# Reading an antibody interface on a gene transfer agent family protein

The binder covers a mostly helical surface of a gene transfer agent family protein from Hyphomicrobiales, including an adjoining loop. The surface mixes hydrophobic side chains with polar and charged ones.

Target sequence, possibly a single domain: MANRYRGEASLETPDGALTLRLSLDALARLETAFNVETLGALTETLVGGDLTAHQLQTVLLEALVAGGDVDRPKAEARLRQIGTPLTLRQAYVDLMRATFAP

Starting antibody Fv: VH: QVQLLQGGAGLLKPSETLSLTCAVYGGSFGIKVLSWIRQPPGKGLEWIGEILEYISSNYNPSLESRISISVDTSKNQVFLRVRFVTAADTAVYFCSGGTDYNGDAYYFDIWGQGTMVTVSS VL: DIVMTQSPLSLPVTPGEPASISCRSSQSLLLSNGNNNLVWYLQKPGQAPHLLIYLASNRFSGVPGRFSGSGSGTDFTLKISRVEVEDVGVYYCMQAGDFTLTFGQGTKLEIK

Structure prediction before any mutation:
């Protein structure tokens, strides 16, 4: 179960909840994926919330892997299997609140 | 009761920036999703884009290079900007929203009155 | 994008008679939990649209019982059991099964 006090959010599935979080390693991978040079630039992009559908799914993939319930090959399949646009966008909002909101 | 009241420009010249406002009344932000939908005269509805809980924007790919949706929480307002307008952008523009937006349902149960925007040819 | 196709595009009816409007999607709207991301709106003349049906079959609060929605997957129907004069307007289906939301072309219901 995700814990907001630890910067975690939850992706709800029929089989139970999967943990999402933005570890330092996840952030580093996202810097590369978004072609940004600094964590500050990445943070502005994520907080701005103006991501394409592909970018949003990329963030959720890295967060799911960093959450520790699923390894990378399985994480891609899990997102495709259970990730509806509505579910994915709500999970993204929850992740941003857990990571950046006061 | 949550209400949406629209404002903004009505007549534009080509290449100008369309700027529309949607004011949210009846709660600070009781609406979880706020969307912009347009309707050219005599035509159907086209979803432009939306913002979920003022964090996650989602845009119609056909327009995403020209549009932005933003929020000013101090004024309880949501904005639509459409850059480089042409006659094809002539339409009534609606803001709309959902007050209960959980993982199963996705619908617009609150609508503004609409703003007619004309772009001269 | 998911293409939404409505039929008929024009539907003249006599008050008191039933009406039926079809909406077909180019891709399935069926979710893993059994719900369908299909919504129906009515736009009365000179007004903004208003919500009738969500998740294919759920009547929104305050919508008269004569309206019902059905269907699953790619084929959906809105039915009005007894058309009343205030039901005139344009009916739209909308899908929310993709990141891009799309509407059907609209069905204009009018009194004969």
């Amino acid at each position: 179960m995700a814990n907001r006090y630890r910067g975690e959010a939850s992706l709800e599935t029929p089989d139970g909840a999967l943990t999402l979080r933005l570890s330092l390693d996840a952030l580093a991978r996202l810097e590369t994926a978004f072609n940004v040079e600094t964590l500050g630039a990445l943070t502005e992009t994520l907080v701005g919330g103006d991501l394409t559908a592909h970018q949003l799914q990329t963030v959720l993939l890295e967060a799911l892997v960093a959450g520790g319930d699923v390894d990378r090959p399985k994480a891609e399949a899990r997102l495709r299997q259970i990730g509806t646009p509505l579910t994915l966008r709500q999970a993204y909002v929850d992740l941003m609140r857990a990571t950046f909101a006061p | 009761q949550v209400q949406l009241l629209q404002g903004g420009a009505g007549l534009l010249k080509p290449s100008e920036t369309l700027s529309l406002t949607c004011a949210v009344y009846g709660g600070s932000f009781g609406i979880k999703v706020l969307s912009w939908i347009r309707q050219p005269p005599g035509k159907g509805l086209e979803w432009i884009g939306e913002i979920l809980e003022y964090i996650s924007s989602n845009y119609n790919p056909s327009l995403e290079s020209r549009i932005s949706i933003s929020v000013d929480t101090s004024k309880n307002q949501v904005f639509l900007r459409v850059r480089f307008v042409t006659a094809a952008d002539t339409a009534v523009y609606f803001c709309s929203g959902g007050t209960d937006y959980n993982g199963d349902a996705y619908y617009f149960d609150i609508w503004g009155q609409g703003t007619m925007v004309t772009v001269s040819s | 994008d998911i293409v939404m196709t409505q039929s008929p595009l024009s539907l003249p009816v006599t008050p008191g008679e039933p009406a039926s409007i079809s909406c077909r999607s180019s891709q399935s709207l069926l979710l893993s939990n059994g719900n369908n991301n299909l919504v129906w709106y009515l736009q009365k003349p000179g007004q903004a649209p208003h919500l009738l049906i969500y998740l294919a079959s759920n009547r929104f609060s305050g919508v008269p019982g004569r309206f019902s929605g059905s269907g699953s997957g790619t084929d959906f129907t809105l039915k009005i059991s007894r058309v009343e004069v205030e039901d005139v307007g344009v009916y739209y289906c909308m899908q929310a099964g993709d990141f891009t939301l799309t509407f059907g072309q609209g069905t204009k219901l009018e009194i004969k």

Numbering runs sequentially along each chain. Binder residues are marked heavy or light, and all others belong to the target. Every structure and outcome here is a model's prediction, untested by experiment. Each variant is built from and compared with the baseline, the best design so far.

## The heavy loops and light-chain contacts

What happens with heavy S56G and Y101G?

Result: The variant ranks far worse, with no reliable pose. In the baseline, heavy Ser56 hydrogen-bonds to Arg89 through its backbone, and heavy Tyr101 rests against Leu86. Glycine removes that ring and may loosen both loops, but the two effects cannot be separated.

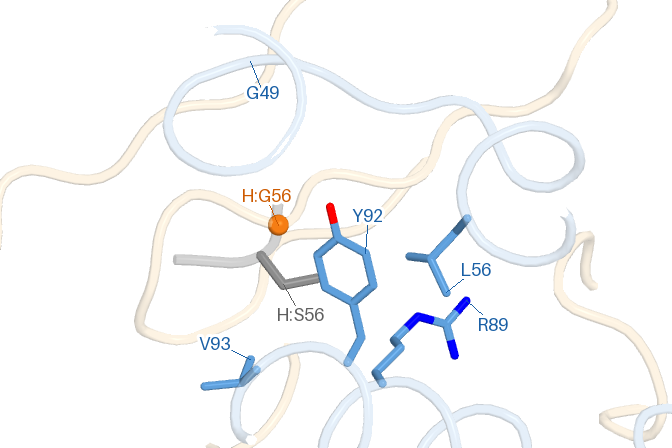
Heavy S56G near target Arg89 and Val93, with the old side chain gray, the new one orange and target residues blue. These views use one predicted model apiece and draw its polar contacts as dashes; a bond that most other predictions lack is treated as absent in the text.

How do heavy N58G and Y106D fare?

Result: The predicted effect is negative. Heavy Asn58 lies against Arg89 and heavy Tyr106 against Leu86. Both swaps shrink a contacting side chain, which may cost packing, though the variant's placement is too uncertain to tell.

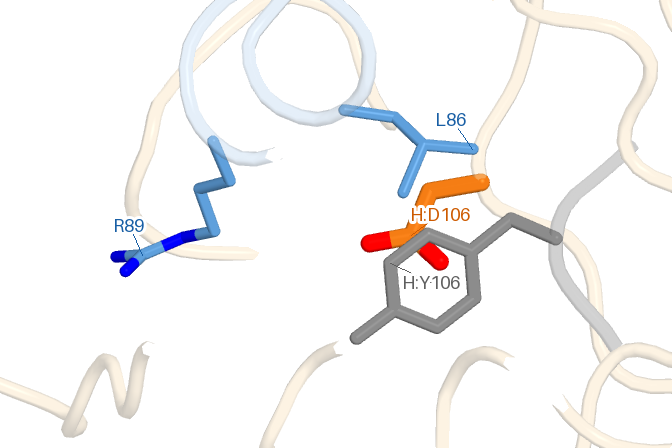
Heavy Y106D with target Leu86 and Arg89.

What about heavy Y101F with light F99W?

Result: The pair scores above the baseline and replaces it. Heavy Phe101 keeps the Leu86 contact without a hydroxyl. Light Trp99 retains phenylalanine's contacts with Ala53, Gln57, Pro85, Leu88 and Arg89, and adds Leu56. The larger ring plausibly fills this mostly nonpolar patch better, although either swap could supply the gain.

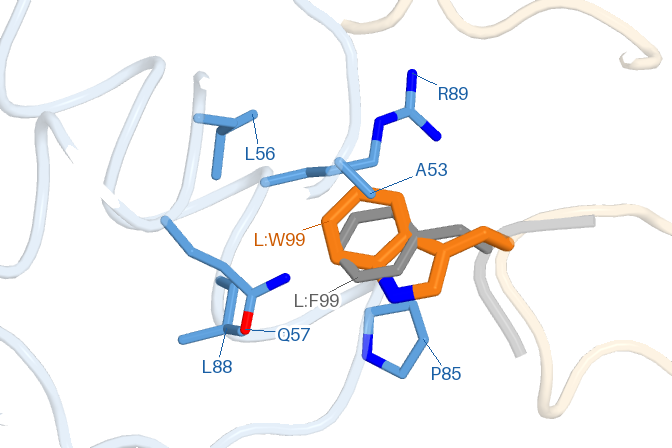
Light F99W among target Ala53, Leu56, Gln57, Pro85, Leu88 and Arg89.

Where do light L31N and W99L lead?

Result: The calculation strongly disfavors them and finds no dependable pose. Light Leu31 only grazes Thr84, whereas light Trp99 spans a broad patch. Losing the aromatic surface is therefore the likelier cause.

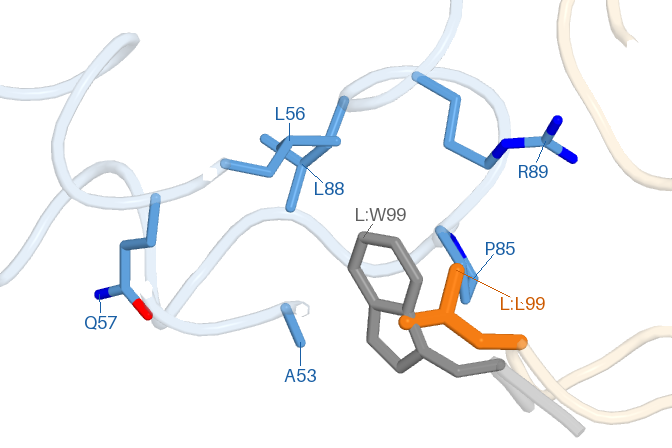
Light W99L facing target Ala53, Leu56, Pro85, Leu88 and Arg89.

What follows from heavy I55L and Y106F?

Result: This variant scores far below the baseline and cannot be placed confidently. Heavy Ile55 sits against Val93, Met96 and Arg97, where leucine's different branching may fit poorly. Heavy Tyr106 touches Leu86 and now hydrogen-bonds to Arg89, a bond that phenylalanine's side chain cannot make. Either swap could be responsible.

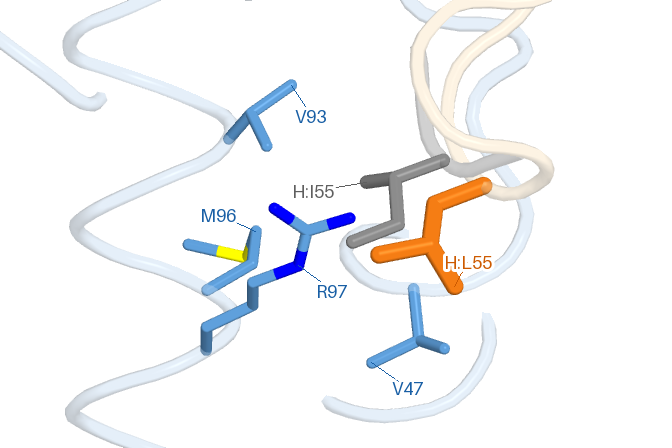
Heavy I55L, overlaid on the earlier pose, with target Val93, Met96 and Arg97.

## The rim around Thr84 and Leu86

How does the calculation treat heavy G103E and D104W?

Result: The ranking is about the same, so the baseline stays. Heavy Glu103 settles against Thr87, which glycine only brushes. Heavy Trp104 trades aspartate's faint contact with Leu86 for faint ones with Ile82 and Thr84. The added bulk seems to find little to fill.

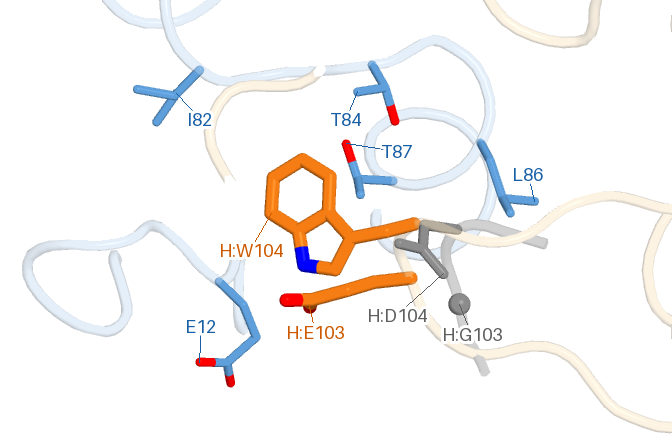
Heavy G103E and D104W near target Ile82, Thr84, Leu86 and Thr87.

What do heavy A105S and Y106E do?

Result: The predicted effect is positive, and both swaps carry forward. Heavy Ser105, like alanine, just grazes Leu86. Heavy Glu106 gives up tyrosine's packing and hydrogen bond, only skimming Leu86 and Arg89. The contacts do not explain the gain. Attraction to the positive Arg89 is conceivable, but no salt bridge appears, and the earlier variant with aspartate here ranks worse.

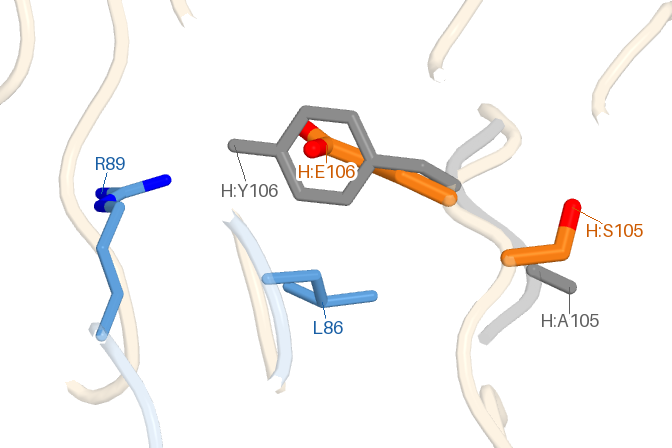
Heavy A105S and Y106E beside target Leu86 and Arg89.

What is the effect of light L31M and G97K?

Result: The variant scores level with the baseline and is not kept. Light Met31 meets Thr84 more fully than leucine does, while light Lys97, like glycine, hardly reaches Pro85. Heavy Leu52 also picks up Gln90. These extra contacts bring no net predicted benefit.

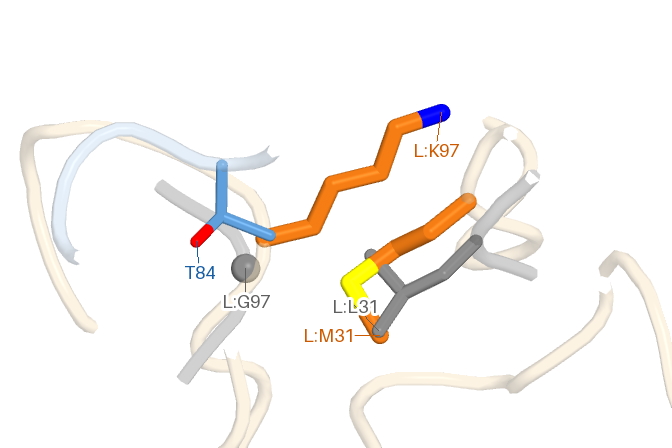
Light L31M and G97K with target Thr84.

## CDR-H2 and the surrounding loops

How do heavy E53G and S57T compare?

Result: They rank better and form the new baseline. Heavy Gly53 keeps a backbone hydrogen bond to Arg97 but loses glutamate's salt bridge there, its hydrogen bond to Gln90 and its packing on Val93 and Arg97. Heavy Thr57 preserves serine's bonds to Gly49 and Asp50 and adds a side-chain bond to the Gly49 backbone.

Elsewhere, heavy Leu52 gains Gln90 and light Trp99 loses Gln57. Threonine's methyl may orient its hydroxyl, or glycine may let the loop settle. Neither swap is tested alone, but the salt bridge appears dispensable.

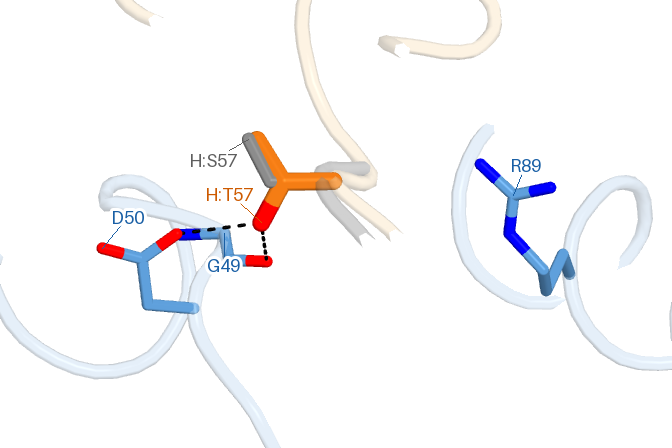
Heavy S57T with target Gly49, Asp50 and Arg89.

What comes of heavy S56A and D104S?

Result: The predicted effect is strongly negative, and the pose becomes uncertain. In this baseline, heavy Ser56 bonds to Arg89 through both backbone and hydroxyl, and alanine lacks the hydroxyl. Heavy Asp104 now lies against Thr84 and makes a backbone hydrogen bond to it, so either swap could disturb a polar contact.

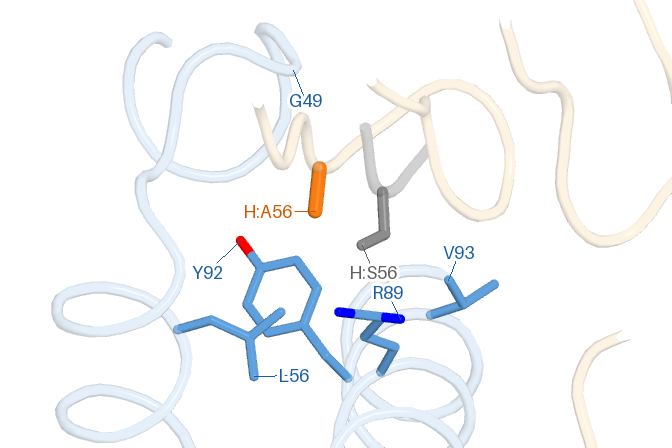
Heavy S56A near target Arg89, Tyr92 and Val93.

What happens with heavy L52F and G53L?

Result: The pair ranks far worse. Heavy Phe52 keeps Leu86 and Arg89 but loses leucine's contacts with Gln90 and Val93. Heavy Leu53 drops the Arg97 bond and finds no steady partner.

Heavy Glu50 also loses its packing on Arg89, heavy Ser56 its backbone bond to Arg89, and heavy Ile55 its contact with Met96. New contacts (heavy Thr57 with Leu51, light Ser32 with Pro14, light Trp99 with Gln57) do not compensate. The added bulk seems to shift the binder on the helix.

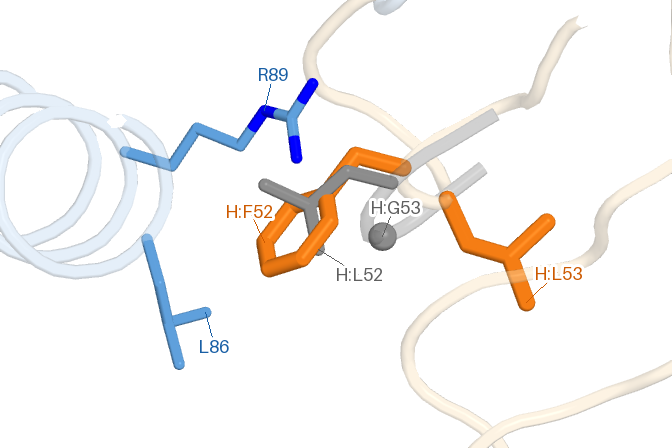
Heavy L52F and G53L with target Leu86 and Arg89, the old binder overlaid on the new pose.

How about heavy T57W with D104S?

Result: The calculation disfavors this variant. Heavy Trp57 lies across Gly48, Gly49 and Asp50 but makes none of threonine's hydrogen bonds. Heavy Ser104 leaves Thr84 and merely brushes Leu86 and Thr87, while heavy Leu52 loses Leu86 and Gln90. Packing seems a poor substitute for bonding to this loop. Because D104S permits a pose here, S56A is the likelier cause of the earlier, larger drop.

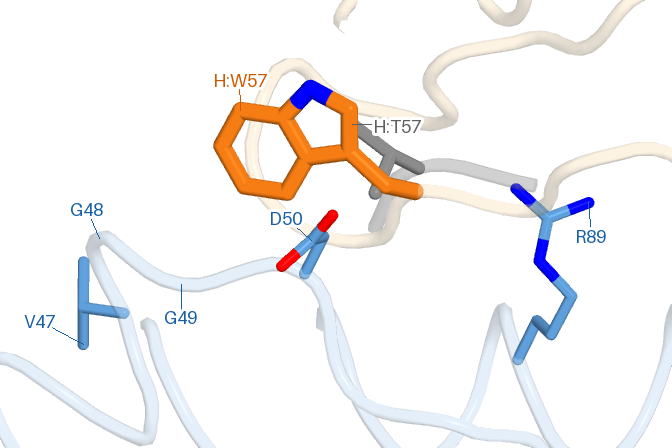
Heavy T57W beside target Gly48, Gly49 and Asp50.

Where does heavy S56G with light D98F rank?

Result: It scores far below the baseline, without a trustworthy pose. Light Asp98 scarcely meets Pro85, whereas heavy Ser56 bonds directly to Arg89. Suspicion again falls on losing the serine, though the new phenylalanine may contribute.

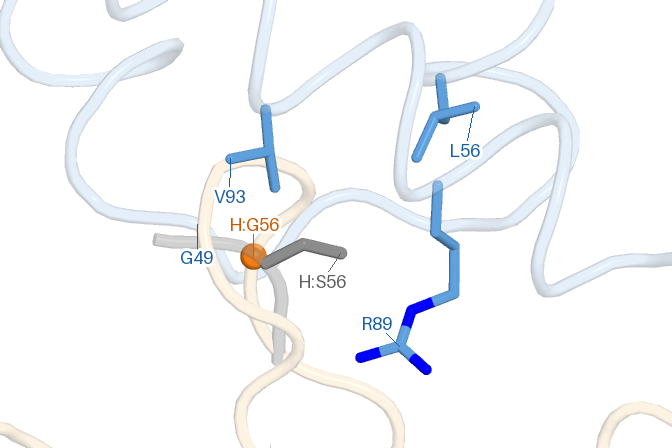
Heavy S56G, overlaid on the earlier pose, with target Gly49, Leu56, Arg89 and Val93.

What do heavy Y59Q and D104Y bring?

Result: The variant ranks worse. Heavy Gln59 still hydrogen-bonds to Asp50 but lacks tyrosine's packing against it. Heavy Tyr104 rests on Thr84 and Thr87 without aspartate's backbone bond to Thr84. Either loss could matter, though an aromatic at heavy 104 is tolerated in an earlier baseline that lacks this bond.

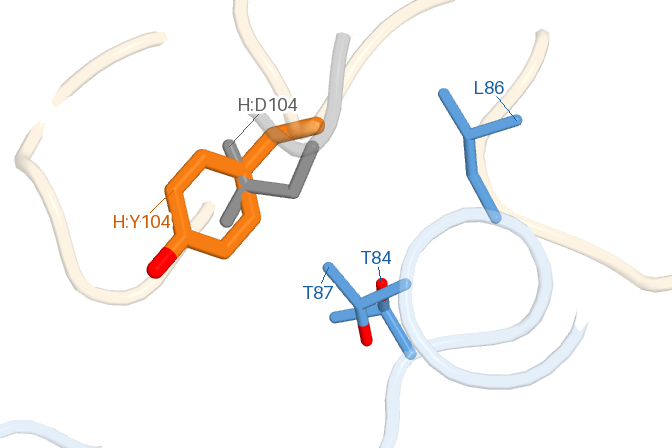
Heavy D104Y with target Thr84, Leu86 and Thr87.

How do heavy I51L and S56I fare?

Result: The calculation strongly disfavors them and yields no convincing pose. Heavy Ile51 has only a glancing contact with Arg89, while isoleucine at heavy 56 replaces a bonding hydroxyl with nonpolar bulk. Variants with glycine, alanine or isoleucine there all rank far worse. Serine's small, polar shape probably suits the site, although each replacement comes with a second swap.

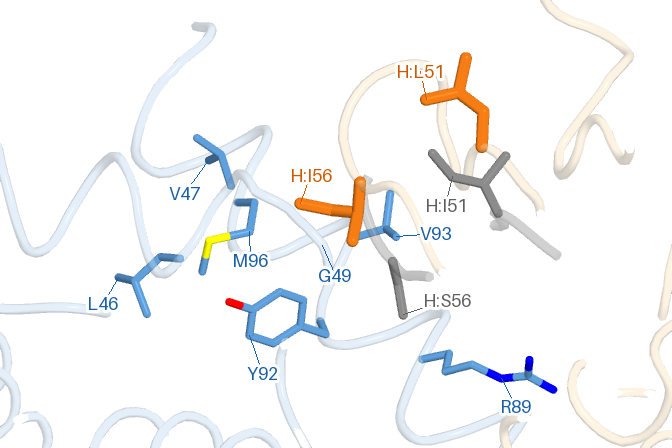
Heavy I51L and S56I near target Val47, Arg89, Tyr92 and Val93.

## What the target asks of a binder

The best design carries heavy E53G, S57T, Y101F, A105S and Y106E, plus light F99W. It ranks far better than the start, and its predicted interface is moderately confident.

Final sequence: VH: QVQLLQGGAGLLKPSETLSLTCAVYGGSFGIKVLSWIRQPPGKGLEWIGEILGYISTNYNPSLESRISISVDTSKNQVFLRVRFVTAADTAVYFCSGGTDFNGDSEYFDIWGQGTMVTVSS VL: DIVMTQSPLSLPVTPGEPASISCRSSQSLLLSNGNNNLVWYLQKPGQAPHLLIYLASNRFSGVPGRFSGSGSGTDFTLKISRVEVEDVGVYYCMQAGDWTLTFGQGTKLEIK

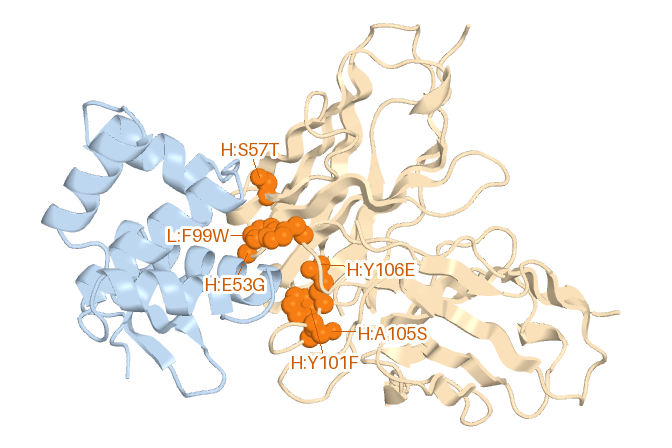
The final complex, with the target pale blue, the binder pale orange and side chains that differ from the start as orange spheres.

The predictions favor an interface centered on Arg89. Heavy Glu50, never swapped, forms a salt bridge with it, heavy Ser56 supplies hydrogen bonds, and heavy Asn58 packs alongside. Along the same helix, they favor aliphatic side chains at heavy Leu52 and Ile55 against Val93, with heavy Gly53 bonding to Arg97 through its backbone.

The Gly49–Asp50 loop appears to want hydrogen-bonding partners, supplied by heavy Thr57 and Tyr59. Aromatics suit the nonpolar patches, with heavy Phe101 on Leu86 and light Trp99 against Ala53, Pro85 and Arg89. Heavy Asp104 adds a backbone bond to Thr84.

With the caution that every swap is tested in a pair, the predictions argue against replacing heavy Ser56, crowding heavy positions 52, 53 or 57, or shrinking the aromatic at light 99. Extra bulk along the Thr84 rim brings no predicted gain.